Recognition of a CASTOR ACT domain by a small helical protein

A surface that mixes carboxylates with exposed nonpolar rings poses two problems at once. The charged groups need partners to replace the water they lose on binding, while the rings need a close-fitting cover. Such a site, formed by loops and strands of a CASTOR ACT domain-containing protein from Actinomycetota, was the target of an 83-residue minibinder. All structures here were modelled, and every effect on binding is a prediction drawn from them, not a measurement.

Target sequence: MTEGFPEGDGGPFPRRPSADARSGRRLHVVPGRFAVEHLPHATFPEDDDWIALVRAPEGLTVVREAPPFAGPELWAGFYGGEDHGLRVPGTPAEIVGPLADAGIAVFVASTYHADLVLVPEHRLKEAAEALRDAGHRVET

Starting binder sequence: QQFSEEDIEEILEALREAYDDEELADEFFEQMDEFIRERFPNNPRAHRYVRQLVNEVRFRRAEMSIEEVVDRFRAFLKWLLEQ

A model of the two together, with the target as the first chain:
Amino acid sequence: MTEGFPEGDGGPFPRRPSADARSGRRLHVVPGRFAVEHLPHATFPEDDDWIALVRAPEGLTVVREAPPFAGPELWAGFYGGEDHGLRVPGTPAEIVGPLADAGIAVFVASTYHADLVLVPEHRLKEAAEALRDAGHRVET
Amino acid sequence: QQFSEEDIEEILEALREAYDDEELADEFFEQMDEFIRERFPNNPRAHRYVRQLVNEVRFRRAEMSIEEVVDRFRAFLKWLLEQ
Repeated sequence: MTEGFPEGDGGPFPRRPSADARSGRRLHVVPGRFAVEHLPHATFPEDDDWIALVRAPEGLTVVREAPPFAGPELWAGFYGGEDHGLRVPGTPAEIVGPLADAGIAVFVASTYHADLVLVPEHRLKEAAEALRDAGHRVET
Repeated sequence: QQFSEEDIEEILEALREAYDDEELADEFFEQMDEFIRERFPNNPRAHRYVRQLVNEVRFRRAEMSIEEVVDRFRAFLKWLLEQ
């Protein structure tokens, strides 16, 4: 009876373990340090040193190359997952999930080709370890 | 003559003295721009950062204390010493 049902682990053919069988992503540590800033009255930044912009109800969120006078909250992180398109569900979750489990704050922006995942700079080494433990390849 | 750490503290004192007067503060900012053009003509990051810093202070003056402004200028000037 149960041998005729292909769902779950009951199918007649050996299956790889569920989520544990999925291959990890290739991620690269992005060079540089970034500031995440809020501009309450702008719709566009003055300079072209930004890497991400979000127009939110509260104003403009800007991720940009950190100047020397940037505050103490700097960000660094990872870019990768190039073999995934915008329509592939769950791609950022595979990167963000291990970081959330480690209690690490993230800024996430998906590009046309991959995902940008930033963490507090002081947590970067811990974040890389968490991603490797989850099966990702993190290259420097 | 090389730009030095003692120059930083003199520059920051001039900022403190000028900051409460909008016209004097604008004169300070113009002198800072000229200093960067004269001493760091081939450093595009120095030119960008001084503009960004001055613009931030001008737009957010009501939200920033003088010590927050001075701390930002100190960080920028210390970065310049390494250039």

The binder met the target with its third and fourth helices. Each mutant was compared with the parent sequence, meaning the best design up to that point.

The first mutant combined L to F at position 53 with A to V at position 75, where both original residues lay against target F69. Its predicted affinity was far lower than the parent's. No reliable binding mode emerged, perhaps because two larger side chains crowded the same ring.

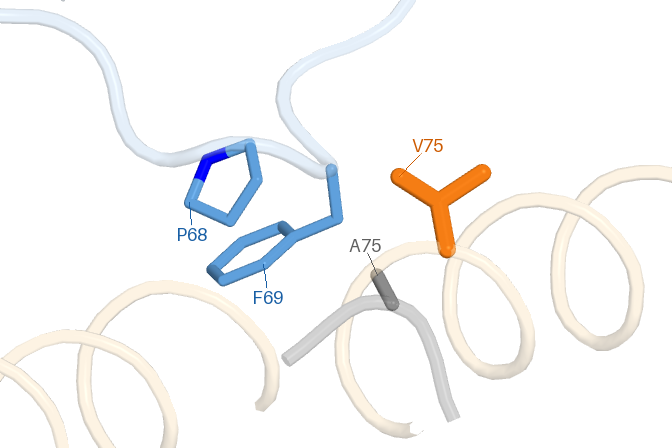
A to V at position 75 near target P68 and F69, with the old side chain gray, the new one orange and target residues blue. Each close-up shows one of several predicted models, with close polar atoms joined by dashes; the text goes by what most predictions agree on, which may be fewer bonds.

R to Y at position 45 was paired with L to N at position 53. The arginine had formed a salt bridge with target E65, and the leucine had covered target F69. The pair was predicted to be highly detrimental to binding. The complex became uncertain, and either the lost charge or a polar amide beside the ring could have been responsible.

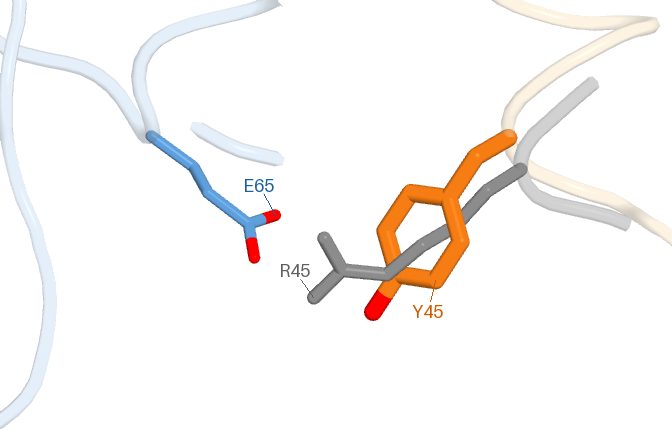
R to Y at position 45, laid onto the parent's pose, with target E65.

R to K at position 51 and N to V at position 55 altered a salt bridge to target D47 and a hydrogen bond to target E46, respectively. The computed result was a large loss in binding, with no dependable pose. Valine could not donate a side-chain hydrogen bond, although its share of the loss was not isolated.

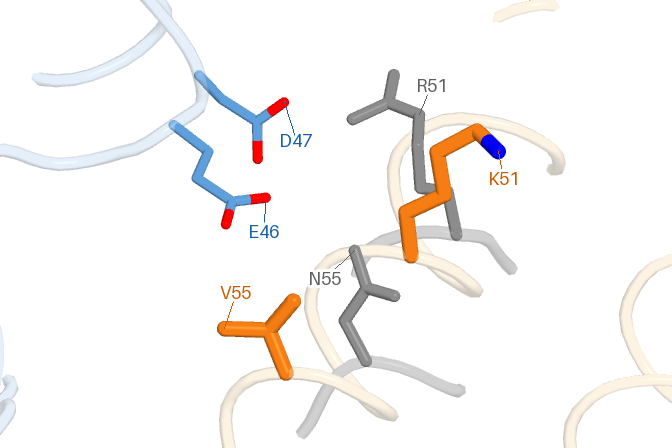
R to K at position 51 and N to V at position 55, with target E46 and D47.

A to G at position 75 removed the methyl group that touched target F69. Predicted binding was diminished, and the binder had no well-defined placement. In this sequence, the methyl may have helped through packing or by steadying its helix.

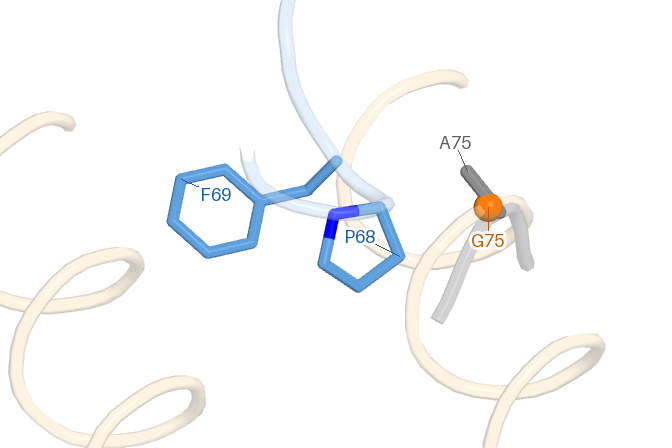
A to G at position 75, with target P68 and F69.

L to V at position 53 shortened another side chain resting on target F69. The modelled affinity fell far below the parent's. No convincing complex formed, suggesting that valine reached the ring poorly or that its branching suited the helix less well.

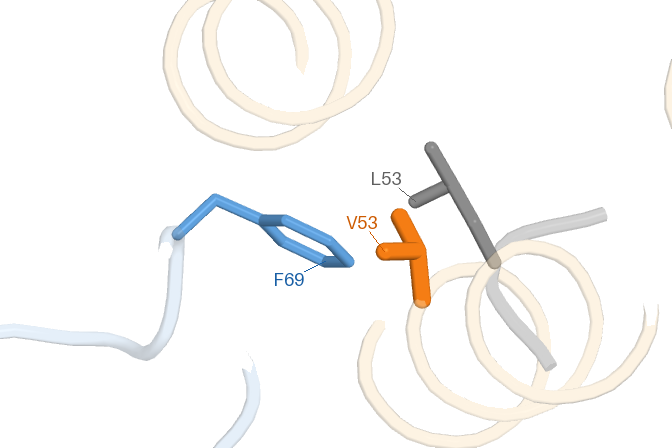
L to V at position 53, with target F69.

L to F at position 53, this time alone, exchanged the same contact with target F69 for an aromatic one. It was predicted to be about neutral, and the parent was retained. Binder F53 and F76 both met the ring, while A75 lost contact. This tolerance implicated V75 in the first mutant's loss, at least alongside F53.

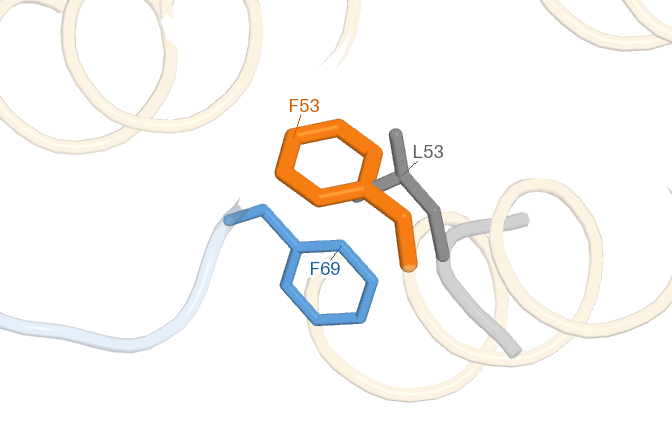
L to F at position 53, with target F69.

Another mutant joined Q to I at position 52, R to P at position 72 and F to R at position 76. The glutamine had hydrogen-bonded to target D47, D49 and R64, the arginine had lain against target F69, and the phenylalanine had grazed target P68 and F69. The prediction was a large loss in binding, without a credible pose. Lost hydrogen bonds, a proline within a helix and a charge in place of a ring were all plausible causes.

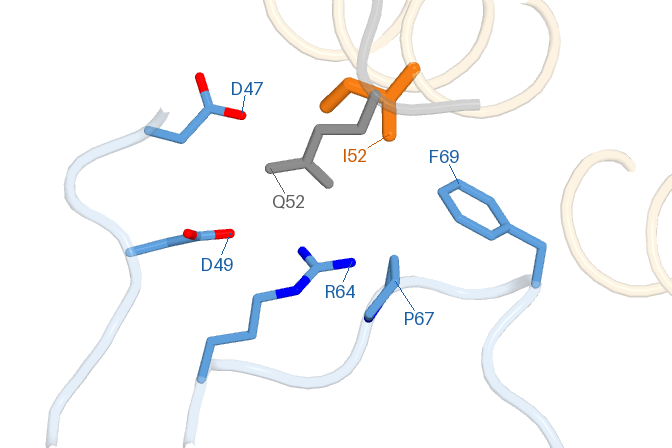
Q to I at position 52, laid onto the parent's pose, with target D47, D49, R64, P67 and F69.

R to H at position 45 came with Y to F at position 49. The arginine had paired with target E65, and the tyrosine had rested on target P67 and P68. Computed binding was weakened. The binder shifted, placing H45 on target P68 and F49 on target F69. Binder R61 reached target E46, and binder E63 reached target P40 and H41, but binder L53, R72 and A75 all left F69. The new contacts apparently did not repay those lost.

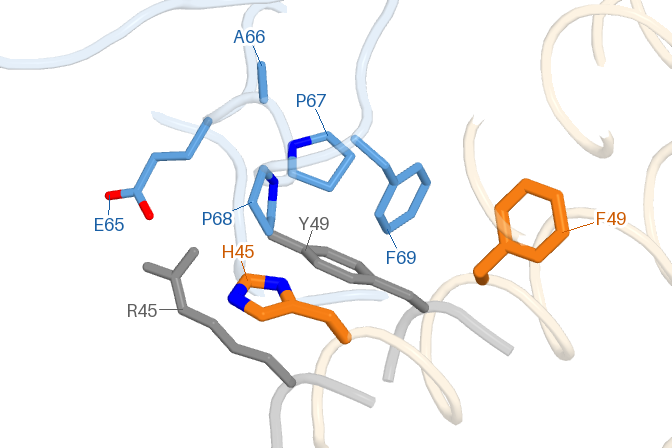
Y to F at position 49 and R to H at position 45, with target E65 through F69.

R to K at position 51 was then tested alone, at the salt bridge to target D47. Predicted affinity was lower, and the pose was unresolved. Since the charge was conserved, arginine's reach or its broad hydrogen-bonding guanidinium probably mattered.

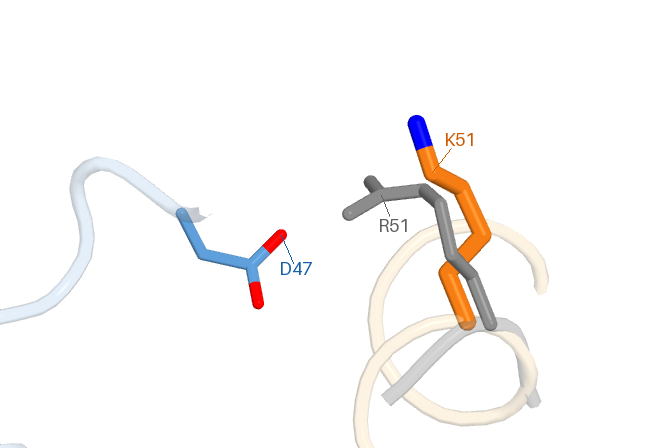
R to K at position 51, with target D47.

R to Y at position 51, L to F at position 53 and A to L at position 75 changed the partner of target D47 and residues flanking target F69. Together they were predicted to be detrimental. No trustworthy arrangement was found, leaving the lost salt bridge and the added bulk as inseparable explanations.

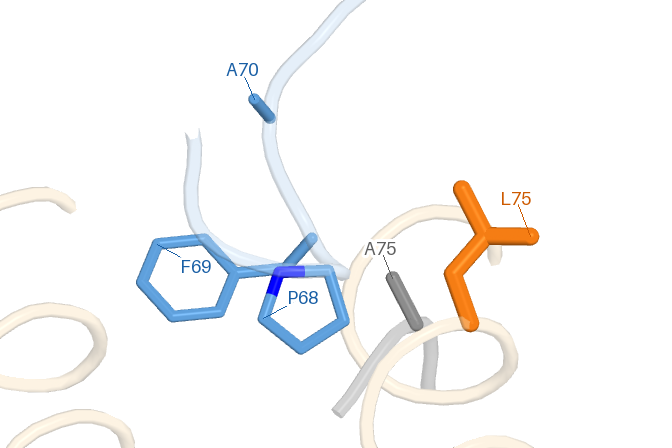
A to L at position 75, with target P68, F69 and A70.

The same contacts with target D47 and F69 were altered by R to L at position 51, L to I at position 53 and A to I at position 75. The model gave a loss in binding relative to the parent. Both isoleucines met target F69, as did binder Q52 and F76, and I75 also reached target P68. However, L51 found no lasting partner and Q52 lost its hydrogen bond to target D47. Extra nonpolar packing seemingly could not compensate for abandoning that carboxylate.

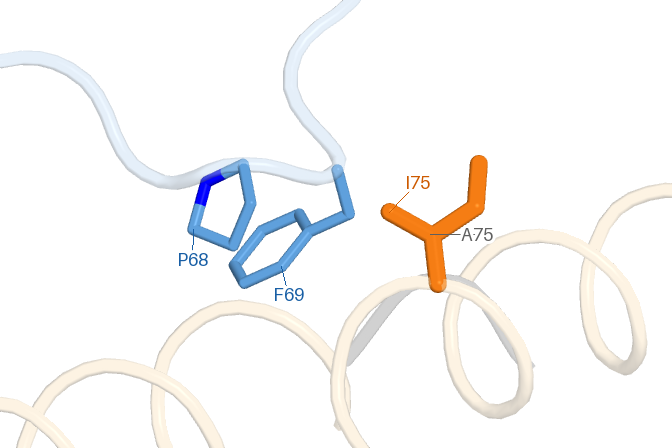
A to I at position 75, with the old binder laid onto the new pose, beside target P68 and F69.

R to E at position 45, L to F at position 53 and W to M at position 79 replaced residues contacting target E65, F69 and P68, respectively. Predicted binding was greatly diminished, and the orientation was left in doubt. F53 had been tolerated alone, so suspicion fell on repulsion between the glutamates or on the loss of the broad indole.

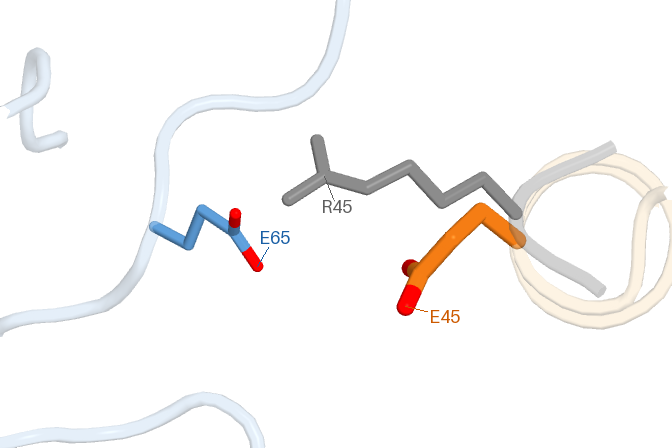
R to E at position 45, laid onto the parent's pose, with target E65.

R to K at position 48, N to R at position 55 and F to E at position 59 were made together. The arginine had touched target D49 and paired with target E65, the asparagine had hydrogen-bonded to target E46, and the phenylalanine had lacked a steady contact. Predicted affinity was higher, and this mutant became the parent sequence. K48 lay against target D47 and formed a salt bridge with D49, while R55 formed one with target E46. E59 met target L39, P40 and H41, accepting a hydrogen bond from the H41 backbone. Binder Q52 also gained contact with target F69, and binder R60 with target P40. Better charge pairing and a wider footprint probably contributed, though no single replacement could be credited.

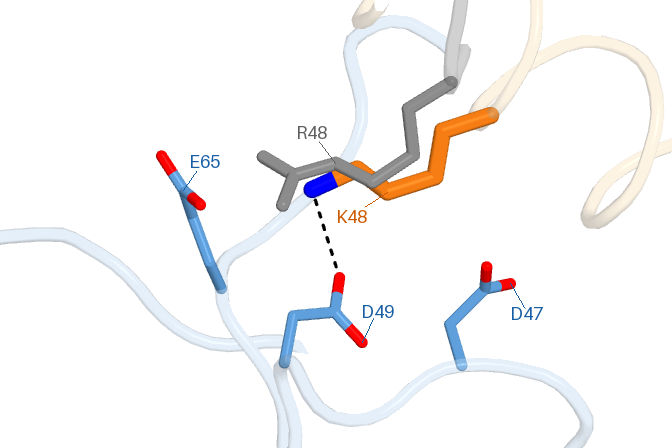
R to K at position 48, with target D47, D49 and E65.

R to I at position 72 and W to Y at position 79 replaced side chains lying on target F69 and P68, respectively. They were predicted to be strongly detrimental. Y79 still met P68, but I72 scarcely reached F69. Binder Q52 hydrogen-bonded to target R64 but no longer packed against it or F69, and target D47 exchanged contact with binder K48 for a salt bridge with binder R55. Thinner coverage of F69 may explain part of the loss.

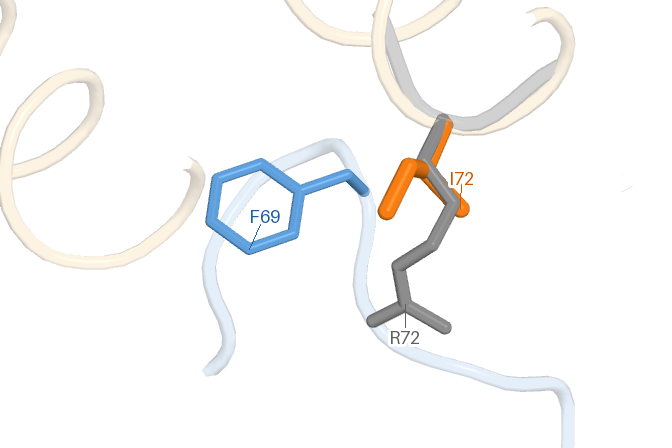
R to I at position 72, with the old binder laid onto the new pose, beside target F69.

R to K at position 72 and A to G at position 75 changed residues that both touched target F69. The computed result was a gain in binding, and both were carried forward. K72 hydrogen-bonded to the F69 backbone, while G75 only brushed target P68. Binder Y49 gained contact with target F69 and binder Q52 hydrogen-bonded to target R64, although some packing on target L39, D49 and R64 was lost. Glycine had been unfavorable in the starting sequence, so its effect seemed to depend on context, perhaps on the lysine's hold on the loop.

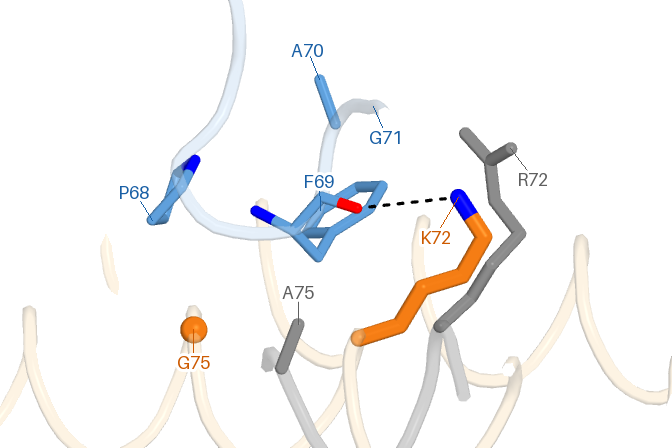
R to K at position 72 and A to G at position 75, with target P68, F69, A70 and G71.

E to L at position 56 replaced a glutamate that only skimmed target F69. Predicted binding was enhanced, and the mutant became the parent sequence. Leucine packed against target E37 and F69, probably covering the ring better while removing a negative charge near E37. Binder K48 and Q52 regained packing on target D49 and R64, respectively, and binder R55 hydrogen-bonded to the backbone of target F44, although binder Y49 left F69.

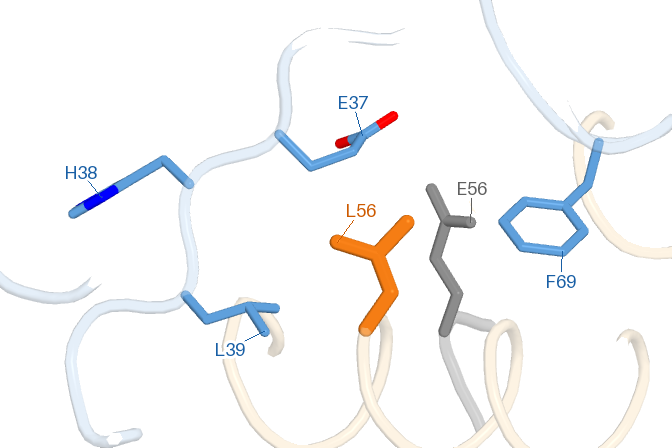
E to L at position 56, with target E37, H38, L39 and F69.

R to A at position 55 was combined with E to F at position 59. The arginine had held target E46 and the F44 backbone, and the glutamate had lain along target L39, P40 and H41, bonding to the H41 backbone. Modelled affinity was lower than the parent's. A55 made no persistent contact, while F59 rested on target L39, P40 and A42. That packing apparently could not replace the polar interactions.

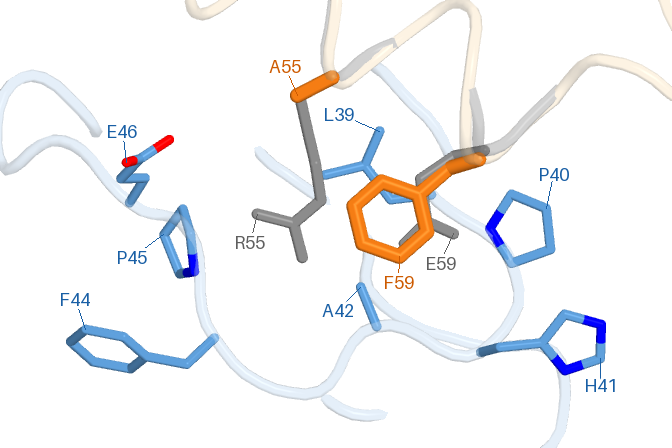
E to F at position 59 and R to A at position 55, with target L39, P40, H41, A42, F44, P45 and E46.

The best design therefore carried K48, R55, L56, E59, K72 and G75. It was predicted to bind far better than the starting binder, with a confidently modelled interface.

Final binder sequence: QQFSEEDIEEILEALREAYDDEELADEFFEQMDEFIRERFPNNPRAHKYVRQLVRLVRERRAEMSIEEVVDKFRGFLKWLLEQ

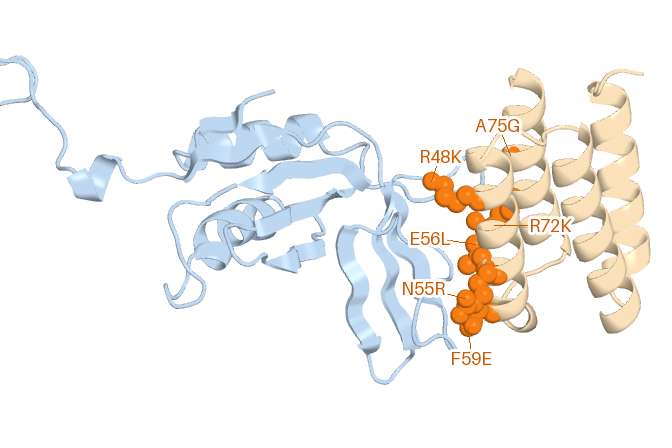
The whole final complex, with the target pale blue, the binder pale orange and side chains that differ from the start as orange spheres.

The predictions favored positive charges facing the target's acidic loop: binder R55 at E46, R51 at D47 and K48 at D49, with Q52 hydrogen-bonding to target D49 and R64. They favored nonpolar cover for target F69, from leucine or phenylalanine at binder position 53 and leucine at 56, while binder Y49 and W79 covered the neighboring prolines. Polar side chains secured the target backbone at the edges, with binder E59 at H41, R60 at H38, and K72 at F69 and G71. The clearest things to avoid were lysine at binder position 51, valine at 53 and glutamate at 56. Combinations that enlarged position 75 or traded polar anchors for nonpolar groups were also disfavored, and glycine at 75 was favored only alongside other replacements.